# Substitutions at the interface of an antibody Fv with an Mth938-like protein

The target was an Mth938-like domain-containing protein from Rhodobacterales.

Target sequence: MPTMLPTEFAGVPVDGYGPGFFRVGGVVHHGRVIVHAEGVHAWGGLEDRAALLALAGRVDVLFLGMGADIAFLPRALTAAVEEAGVMVEPMNSPSAARTYNVTLSEARRVACALVPL

Starting Fv, numbered sequentially along each chain: VH: QVQLQQSGAELARPGASVKLSCKASGYTFTNYIISWVKQRTGQGLEWIGENRPRFGLTYHNEKFRGKATLTADKSSSTAYVQLSSLTSEDSAVYFCARVSSRDYSIYWGQGTLVTVSA VL: DVLMTQTPLSLPVSLGDQASISCRSSQSSLDGYSPLLLEWYLQKPGQSPKLLIYKGSNRASGVPDRFSGSGSGTDFTLKISRVEAEDLGVYYCFQEGVNLSTFGGGTKLEIK

Computed backbone of the complex, before any changes:
């Protein structure tokens, strides 16, 4: 395997977070975001199903970051997104961002949708 | 009951490789993360990296790239760390831990002592 | 690289004293980081680490209420209101980052 360049990703990585924000590709985004290889989009949260369904056909896995912890799994939402052909993996938001970065660096079709801490 | 059973102590020569195992039981192996932690005698804890068996993913602390290779075998519910090109700096206890991405629970293995001497 | 600095490195106490241990992340607020997922561990000699505090202030199951975690931003504190013999050992903070998770260097709690 050739040596990968330091700090280079095959897309738009999440490179930081804090109270109420995520840093993506060096740019701070406040609030809820969807991060995909092609960009960063604001997201209305767990009630904004349309934004998640729009990932159908574009990604195979969605890492769903539920904030600091998972209090309630949104089963109807996850079922709808999975029926559209996207596997949904709920976890806390830091874990979702980390998993997204690793999976993206392996050129896999992934997104994360993140509720801030 | 969650258990992580780590392989026995290793005595190795400089330049050799060793492969340490962490056999999981009492839970669904693919639903959790396996993290690896190094501790040299009388020193602090260092995070090596993690396996995410559900996705076939591994993430390493950059410090351990090329030194430690993390793998997992779903069929035997076993995670591995292979340490290559051993030096005295690799003499340490290596812990595995089952980490949850959902509820912050953690369960530790008992640790494996690796001793590298000429 | 994120560095987790613990102070003090050694904390001699008498049984029954209050103890206070600090953990600081080198990652500044300008760089964007999450202090909310800080954990505290205790490791006794010859044992695996044991989780005491998660999410900065939540006690893990079975941890006595004399342990409390607090802090925000880059600065966190673990307090023990009344040190008992079973509390002796090395305390580590741990921060889960986006690309790297890091332990602090440790604080040894020991008898004067």
């Amino acid at each position: 395997m050739p040596t990968m360049l330091p700090t280079e990703f095959a897309g738009v990585p999440v490179d930081g977070y804090g109270p109420g924000f995520f840093r993506v590709g060096g740019v701070v985004h406040h609030g809820r975001v969807i991060v995909h290889a092609e960009g960063v989009h604001a997201w209305g949260g767990l009630e904004d199903r349309a934004a998640l369904l729009a990932l159908a056909g574009r990604v195979d896995v969605l890492f769903l970051g539920m904030g600091a912890d998972i209090a309630f799994l949104p089963r109807a939402l996850t079922a709808a997104v999975e029926e559209a052909g996207v596997m949904v993996e709920p976890m806390n938001s830091p874990s979702a961002a980390r998993t997204y970065n690793v999976t993206l660096s392996e050129a896999r079709r992934v997104a994360c949708a993140l509720v801030p801490l | 009951q969650v258990q992580l059973q780590q392989s026995g102590a290793e005595l190795a020569r400089p330049g050799a490789s060793v492969k340490l195992s962490c056999k999981a039981s009492g839970y669904t192996f693919t639903n959790y993360i396996i993290s690896w932690v190094k501790q040299r005698t009388g020193q602090g804890l260092e995070w090596i990296g993690e396996n995410r068996p559900r996705f076939g993913l591994t993430y390493h602390n950059e410090k351990f790239r090329g030194k430690a290779t993390l793998t997992a075998d779903k069929s035997s519910s076993t995670a591995y760390v292979q340490l290559s090109s051993l030096t005295s700096e690799d003499s340490a206890v290596y812990f595995c831990a089952r980490v949850s991405s959902r509820d912050y629970s953690i369960y530790w293995g008992q640790g494996t002592l690796v001793t590298v001497s000429a | 690289d994120v560095l987790m600095t613990q102070t003090p490195l050694s904390l001699p106490v008498s049984l029954g004293d209050q103890a206070s241990i600090s953990c600081r992340s080198s990652q500044s607020s300008l760089d964007g980081y999450s202090p909310l997922l800080l954990e505290w561990y205790l490791q006794k000699p010859g044992q695996s680490p044991k989780l005491l505090i998660y999410k900065g202030s939540n006690r893990a199951s079975g941890v006595p209420d004399r342990f409390s975690g607090s802090g925000s931003g880059t600065d966190f504190t673990l307090k023990i209101s009344r040190v008992e013999a079973e509390d002796l050992g090395v305390y580590y903070c741990f921060q889960e980052g986006v690309n790297l998770s890091t332990f602090g260097g440790g604080t040894k709690l020991e008898i004067k």

All structures and changes in binding described here were computed predictions rather than measurements.

## The CDR3 loops and their neighbours

The first candidate was VH S101D/VL S101L. The VH serine had hydrogen-bonded through its backbone to target N92, and the VL serine had bonded to target R98. Binding was expected to be far stronger than that of the starting design. The aspartate kept the backbone bonds and added a hydrogen bond to target S95, while the leucine lay against target R98. Either change could have steadied the Fv on this helix, and the candidate became the parent.

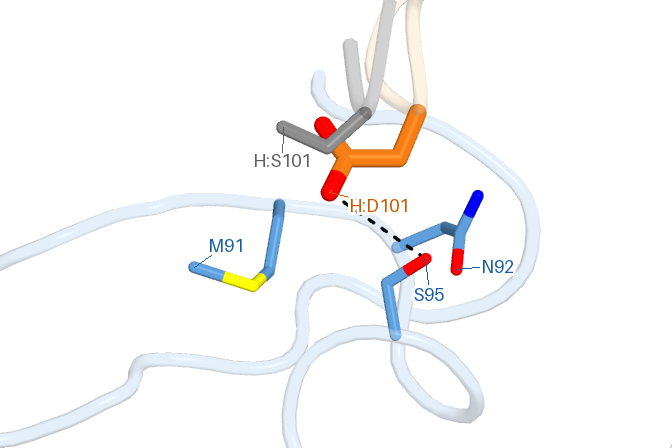
VH S101D beside target M91, N92 and S95, with the old side chain gray, the new one orange and the target blue. Only one of the repeated predictions is pictured each time, with dashes for its possible hydrogen bonds; the text goes by what most predictions agree on, which may be fewer bonds.

In VH L57T/VL V98I, the outgoing leucine had touched target V102 and T103, and the valine target V14, G16, Y17, A97 and R98. The result was predicted to bind more tightly than the parent. The threonine retained only target V102, whereas the isoleucine exchanged packing against target R98 for D15 and P94. Its extra carbon may have filled this surface better, although the substitutions were not separated. Both were carried forward.

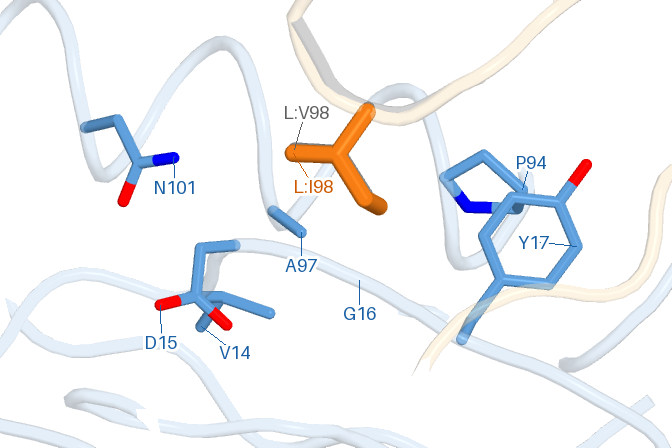
VL V98I among target V14, D15, G16, Y17, P94 and A97.

VH Y104D/VL L101F replaced a tyrosine bonded to the backbone of target A68 and a leucine resting on target R98. The pair was a large setback for predicted binding and was discarded. The phenylalanine kept the leucine's contact, but the aspartate lost the hydrogen bond and sat near target D69. Repulsion between these acids probably disturbed CDR-H3, which also lost contacts with target I70, N92 and S95.

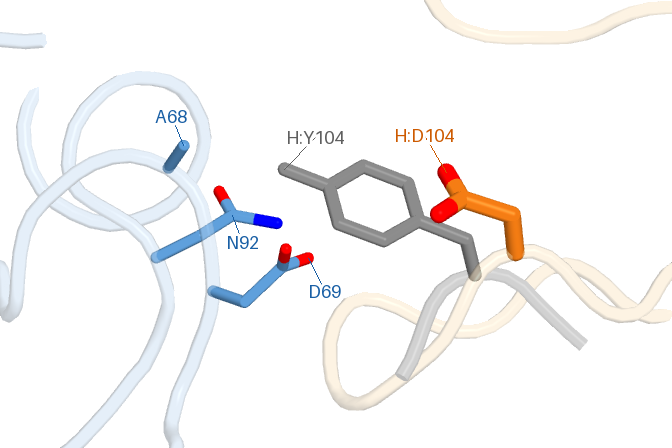
VH Y104D with target A68, D69 and N92.

## The VL side of the interface

Before VL L30E/K55R, the leucine had no stable partner, while the lysine touched target A68 and formed a salt bridge with D69. The substitutions left an about equally good binder in the prediction, and the parent was retained. The arginine reproduced the lysine's contacts, as suited its conserved charge, and the glutamate only grazed target F21 and R23.

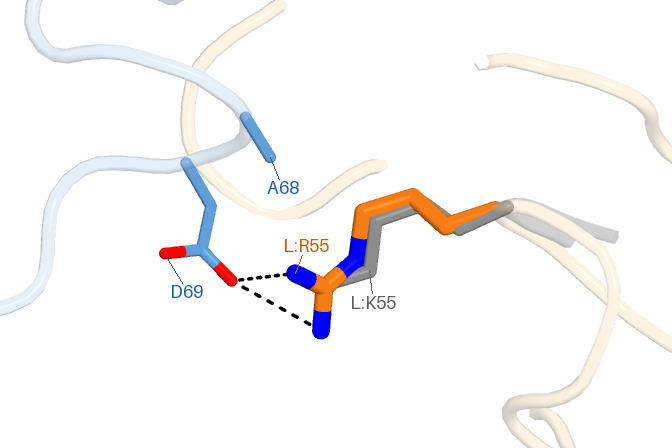
VL K55R beside target A68 and D69.

VL G32S/Y33W altered residues that had only brushed target Y17, F21 and R23. Applied to the parent, it was computed to be roughly neutral for binding and was not kept. The serine lay against target Y17, while the tryptophan made a backbone bond to that residue and covered target P19 and F21. The contacts did not explain why this added packing brought no gain.

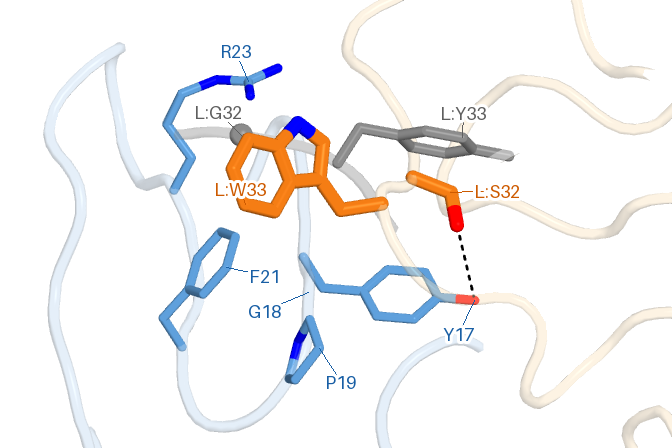
VL G32S/Y33W with target Y17, G18, P19, F21 and R23.

## Around the target helix bearing R98

In VH R52Q/VL I98S, the original arginine had packed against and hydrogen-bonded to target T99, and the isoleucine had covered target V14 to Y17, P94 and A97. The candidate was predicted to underperform the parent by a wide margin and was rejected. The glutamine kept the hydrogen bond without the packing, and the small, polar serine scarcely reached the target. Lost packing at either site was a plausible cause.

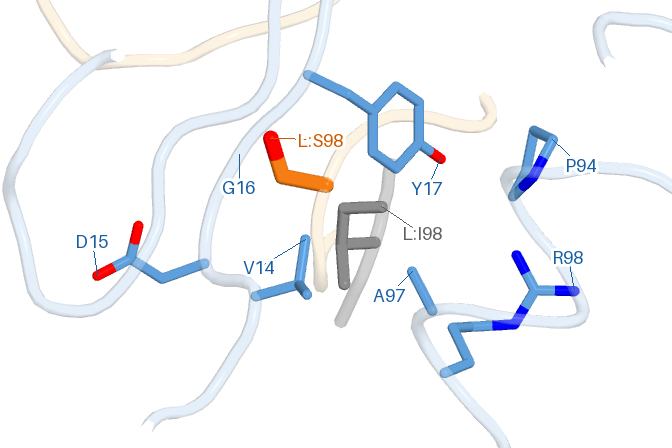
VL I98S with target V14 to Y17, P94, A97 and R98.

VH R52D/VL G32M replaced the same arginine, which lay near the like-charged target R98, and the glycine bordering target Y17, F21 and R23. Binding was expected to be weaker, so the parent stood. The methionine settled against target F21 and R23, but the aspartate found no lasting partner, and VH R54 lost its salt bridge to target E89. Holding target T99 may have mattered more than relieving the repulsion.

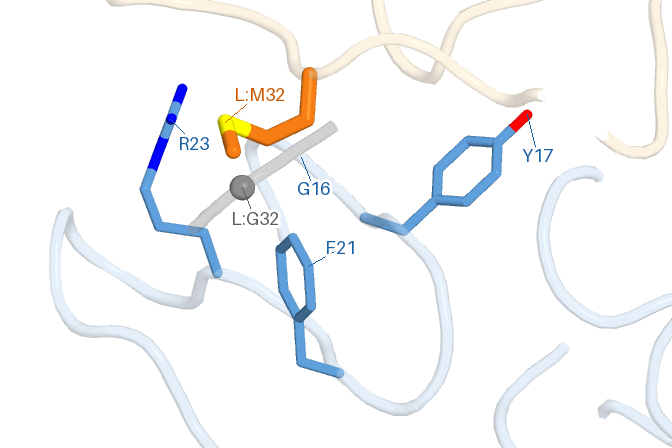
VL G32M near target G16, Y17, F21 and R23, with the parent superimposed on the candidate's pose.

VH R52H/VL E96D exchanged the arginine on target T99 and shortened a glutamate that had a salt bridge to target R98 and a backbone bond to Y17. The resulting Fv was modelled as a far looser binder and was dropped. The histidine only skimmed target M91 and T99, the aspartate kept just the salt bridge, and VH D101 lost its bonds to target N92 and S95. Preserving the charge pair was apparently insufficient when the side chains were shorter.

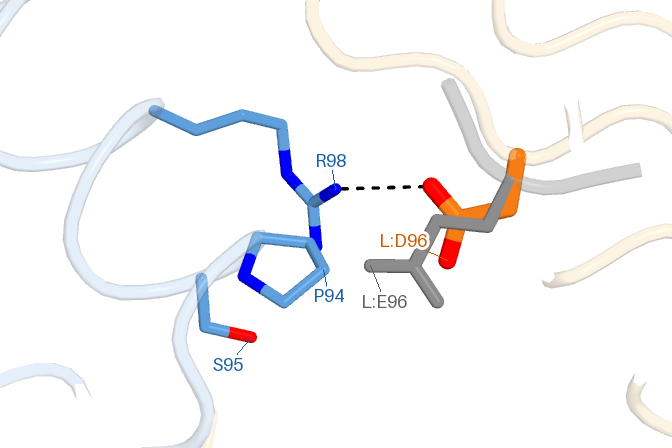
VL E96D beside target P94, S95 and R98.

In VH Y59L/VL G97E, the tyrosine had rested on target R98 and V102, and the glycine backbone had bonded to target R98. The pair was an essentially neutral change for predicted binding and was not adopted. Both new residues preserved these contacts, suggesting that neither the ring nor the glycine was essential. The salt bridge from VH E50 to target R98 and the bond from VH D101 to target S95 disappeared without evident cost.

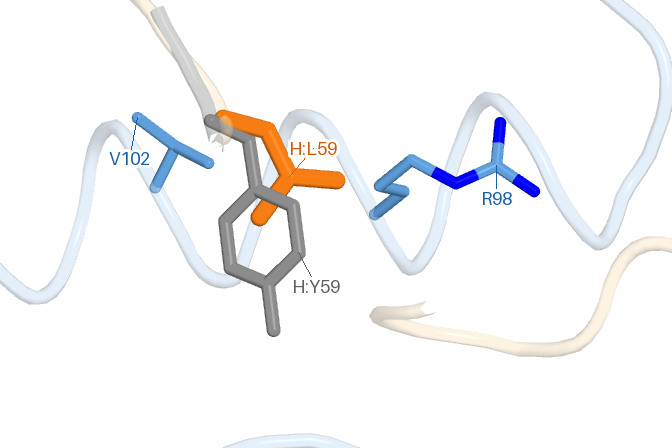
VH Y59L against target R98 and V102.

VH D101V/VL E96V removed the aspartate bonded to target N92 and S95 and the glutamate engaging target Y17 and R98. It left a much weaker predicted binder, which was discarded. The Fv could not be placed reliably, so no new contacts could be assigned. Valine cannot form salt bridges or side-chain hydrogen bonds, and probably suited at least one of these polar sites poorly.

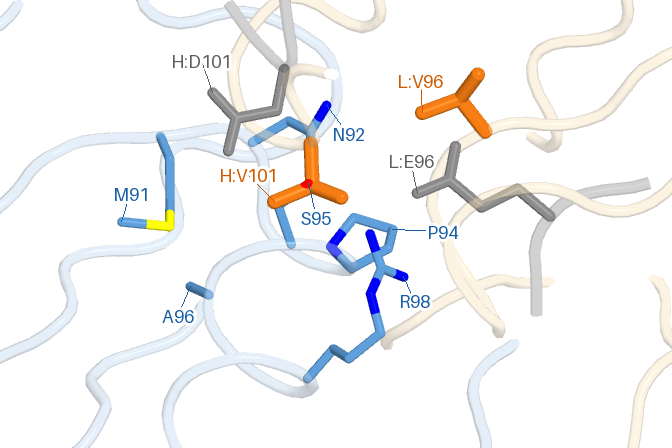
VH D101V/VL E96V superimposed on the parent's pose, near target N92, P94, S95 and R98.

VH D101Q/VL D31E changed the same VH aspartate at target N92 and S95, along with a VL aspartate that scarcely met target R23. The combination was predicted to disfavor binding and was not retained. The glutamine bonded to target N92 and S95 and touched I70, and the glutamate gained a salt bridge to target R23. These gains may have been outweighed by the loss of backbone pairing with target N92 and of VH F55 packing on target T99.

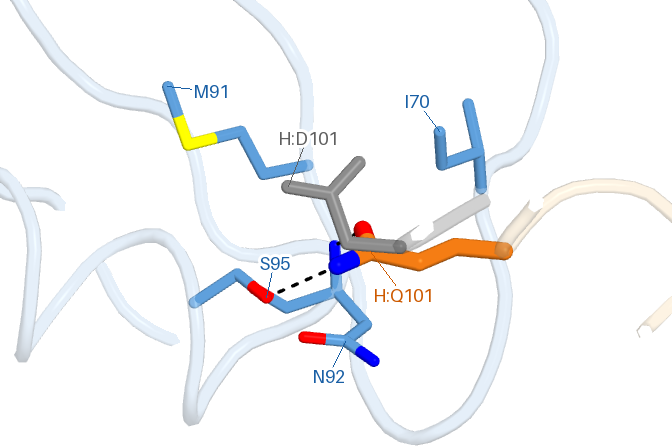
VH D101Q among target I70, M91, N92 and S95.

VH D101S/VL I98V restored starting residues in place of the aspartate at target N92 and S95 and the isoleucine spanning target V14 to Y17, P94 and A97. In modelled binding it fell short of the parent, which was kept. The pose shifted, the serine lacked the bond to target S95, and the valine no longer reached target D15 or P94. Either loss could have contributed.

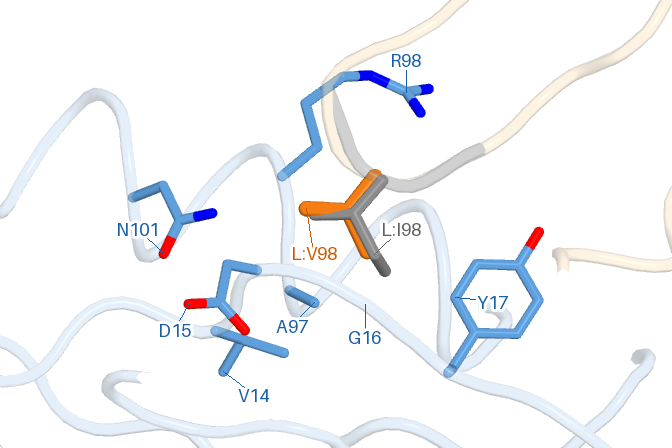
VL I98V with target V14 to Y17, A97, R98 and N101.

## CDR-L1 and the VH loops

In VL L36I/L37W, the first leucine had touched target P19 and L117, and the second target P94. Weaker binding was expected, and the parent was unchanged. The tryptophan spread over target A68, N92, P94 and L117, but the isoleucine had no stable contact. The bulky ring may have displaced its neighbour, or the branching of isoleucine may have fitted the loop poorly.

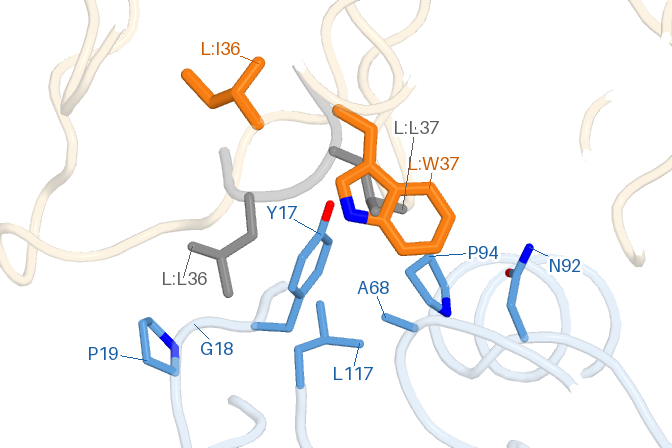
VL L36I/L37W with target P19, A68, N92, P94 and L117.

VH G56S/VL G32Y replaced glycines in marginal contact, the former with target R108 and the latter with target Y17, F21 and R23. The candidate was predicted to bind about as tightly as the parent and was set aside. The serine made no lasting contact, while the tyrosine lay on target F21. Extra packing at this edge again seemed to count for little.

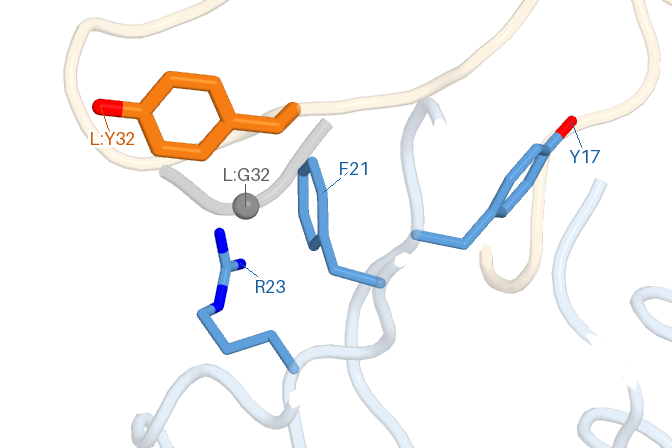
VL G32Y beside target Y17, F21 and R23.

In VH D101S/VL L30P, the aspartate had bonded to target N92 and S95, whereas the leucine had no stable partner. The pair improved predicted binding and gave the new parent. The serine only brushed target I70, P90 and M91, but the proline backbone bonded to target R23, VL S34 reached target L117, and VL E96 gained a bond to target N92. Since this serine had also appeared in a candidate predicted to bind less well, stiffening of CDR-L1 by proline was a plausible, though unisolated, explanation.

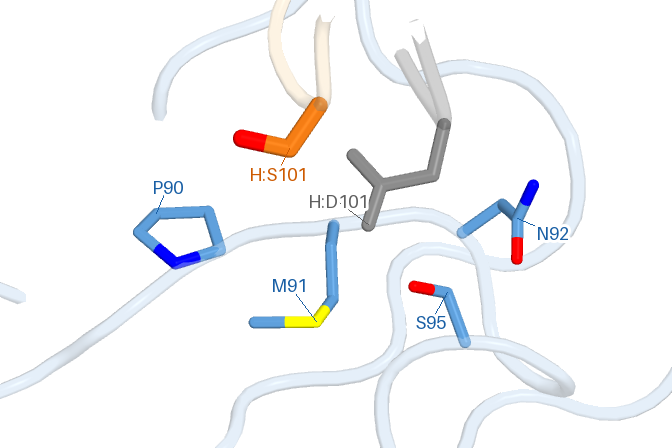
VH D101S with target P90, M91, N92 and S95.

VH S101R/VL I98V replaced that lightly engaged serine and the isoleucine, which now covered target V14, G16, Y17, P94 and A97. It left the Fv a far weaker predicted binder and was rejected. The Fv adopted a different pose, with the arginine contacting target R49, A76, A79, A80 and E83 and the valine grazing target F72 and L73. The long cation may not have fitted the original site, and the smaller valine may have held that site less well.

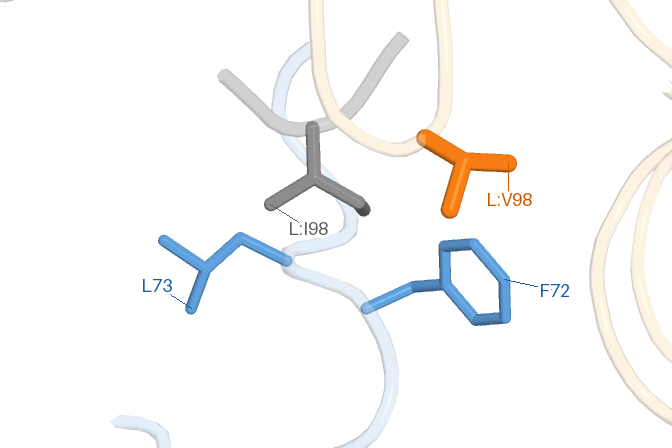
VL I98V near target F72 and L73, with the parent superimposed on the candidate's pose.

In VH R102V/VL D31E, the arginine had lightly touched target I70, A71 and L73, and the aspartate target D15 to Y17 and R23. The pair was computed to disfavor binding and was not kept. The pose shifted, bringing the valine to target R49, A80 and E83, leaving the glutamate unpartnered and breaking the bond from VL P30 to target R23. The faint original contacts did not explain this movement.

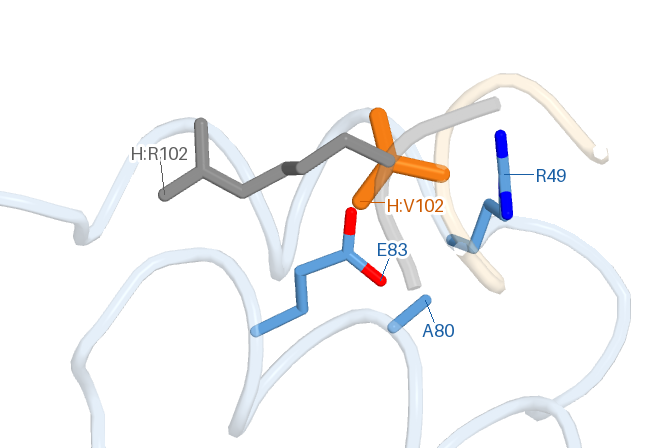
VH R102V near target R49, A80 and E83, with the parent superimposed on the candidate's pose.

## The interface as a whole

The best design carried VH L57T and VL L30P/V98I/S101L, with VH position 101 back at serine. It had a confidently modelled interface and was predicted to bind far better than the starting Fv.

Final sequence: VH: QVQLQQSGAELARPGASVKLSCKASGYTFTNYIISWVKQRTGQGLEWIGENRPRFGTTYHNEKFRGKATLTADKSSSTAYVQLSSLTSEDSAVYFCARVSSRDYSIYWGQGTLVTVSA VL: DVLMTQTPLSLPVSLGDQASISCRSSQSSPDGYSPLLLEWYLQKPGQSPKLLIYKGSNRASGVPDRFSGSGSGTDFTLKISRVEAEDLGVYYCFQEGINLLTFGGGTKLEIK

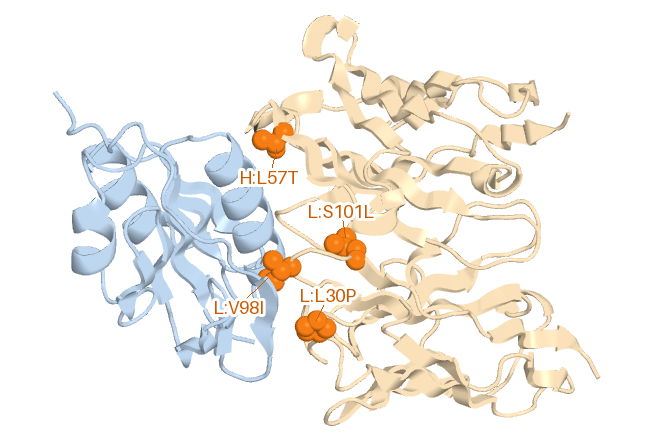
The final complex, with the target pale blue, the Fv pale orange and side chains differing from the start as orange spheres.

Because substitutions came in pairs, the preferences at single positions remained inferences. The predictions favored an isoleucine at VL 98, spanning target V14, G16, Y17, P94 and A97. Along the target helix they favored a glutamate at VL 96 paired with target R98 and an arginine at VH 52 on target T99, while tyrosine or leucine served at VH 59. Around this core they favored a tyrosine at VH 104 bonded to target A68, leucines at VL 36 and 37, and a proline at VL 30. VH F55, which lay against target F63, E89 and T99, was never varied. VH 101 accepted a small polar residue, serine or aspartate according to context, and VL 55 accepted lysine or arginine.

The predictions disfavored candidates that placed an acid at VH 104 beside target D69, shortened VH R52, VL E96 or VL I98, or put valine, glutamine or arginine at VH 101. Added bulk at VL 32, 33 or 37 made new contacts but brought no predicted gain in binding.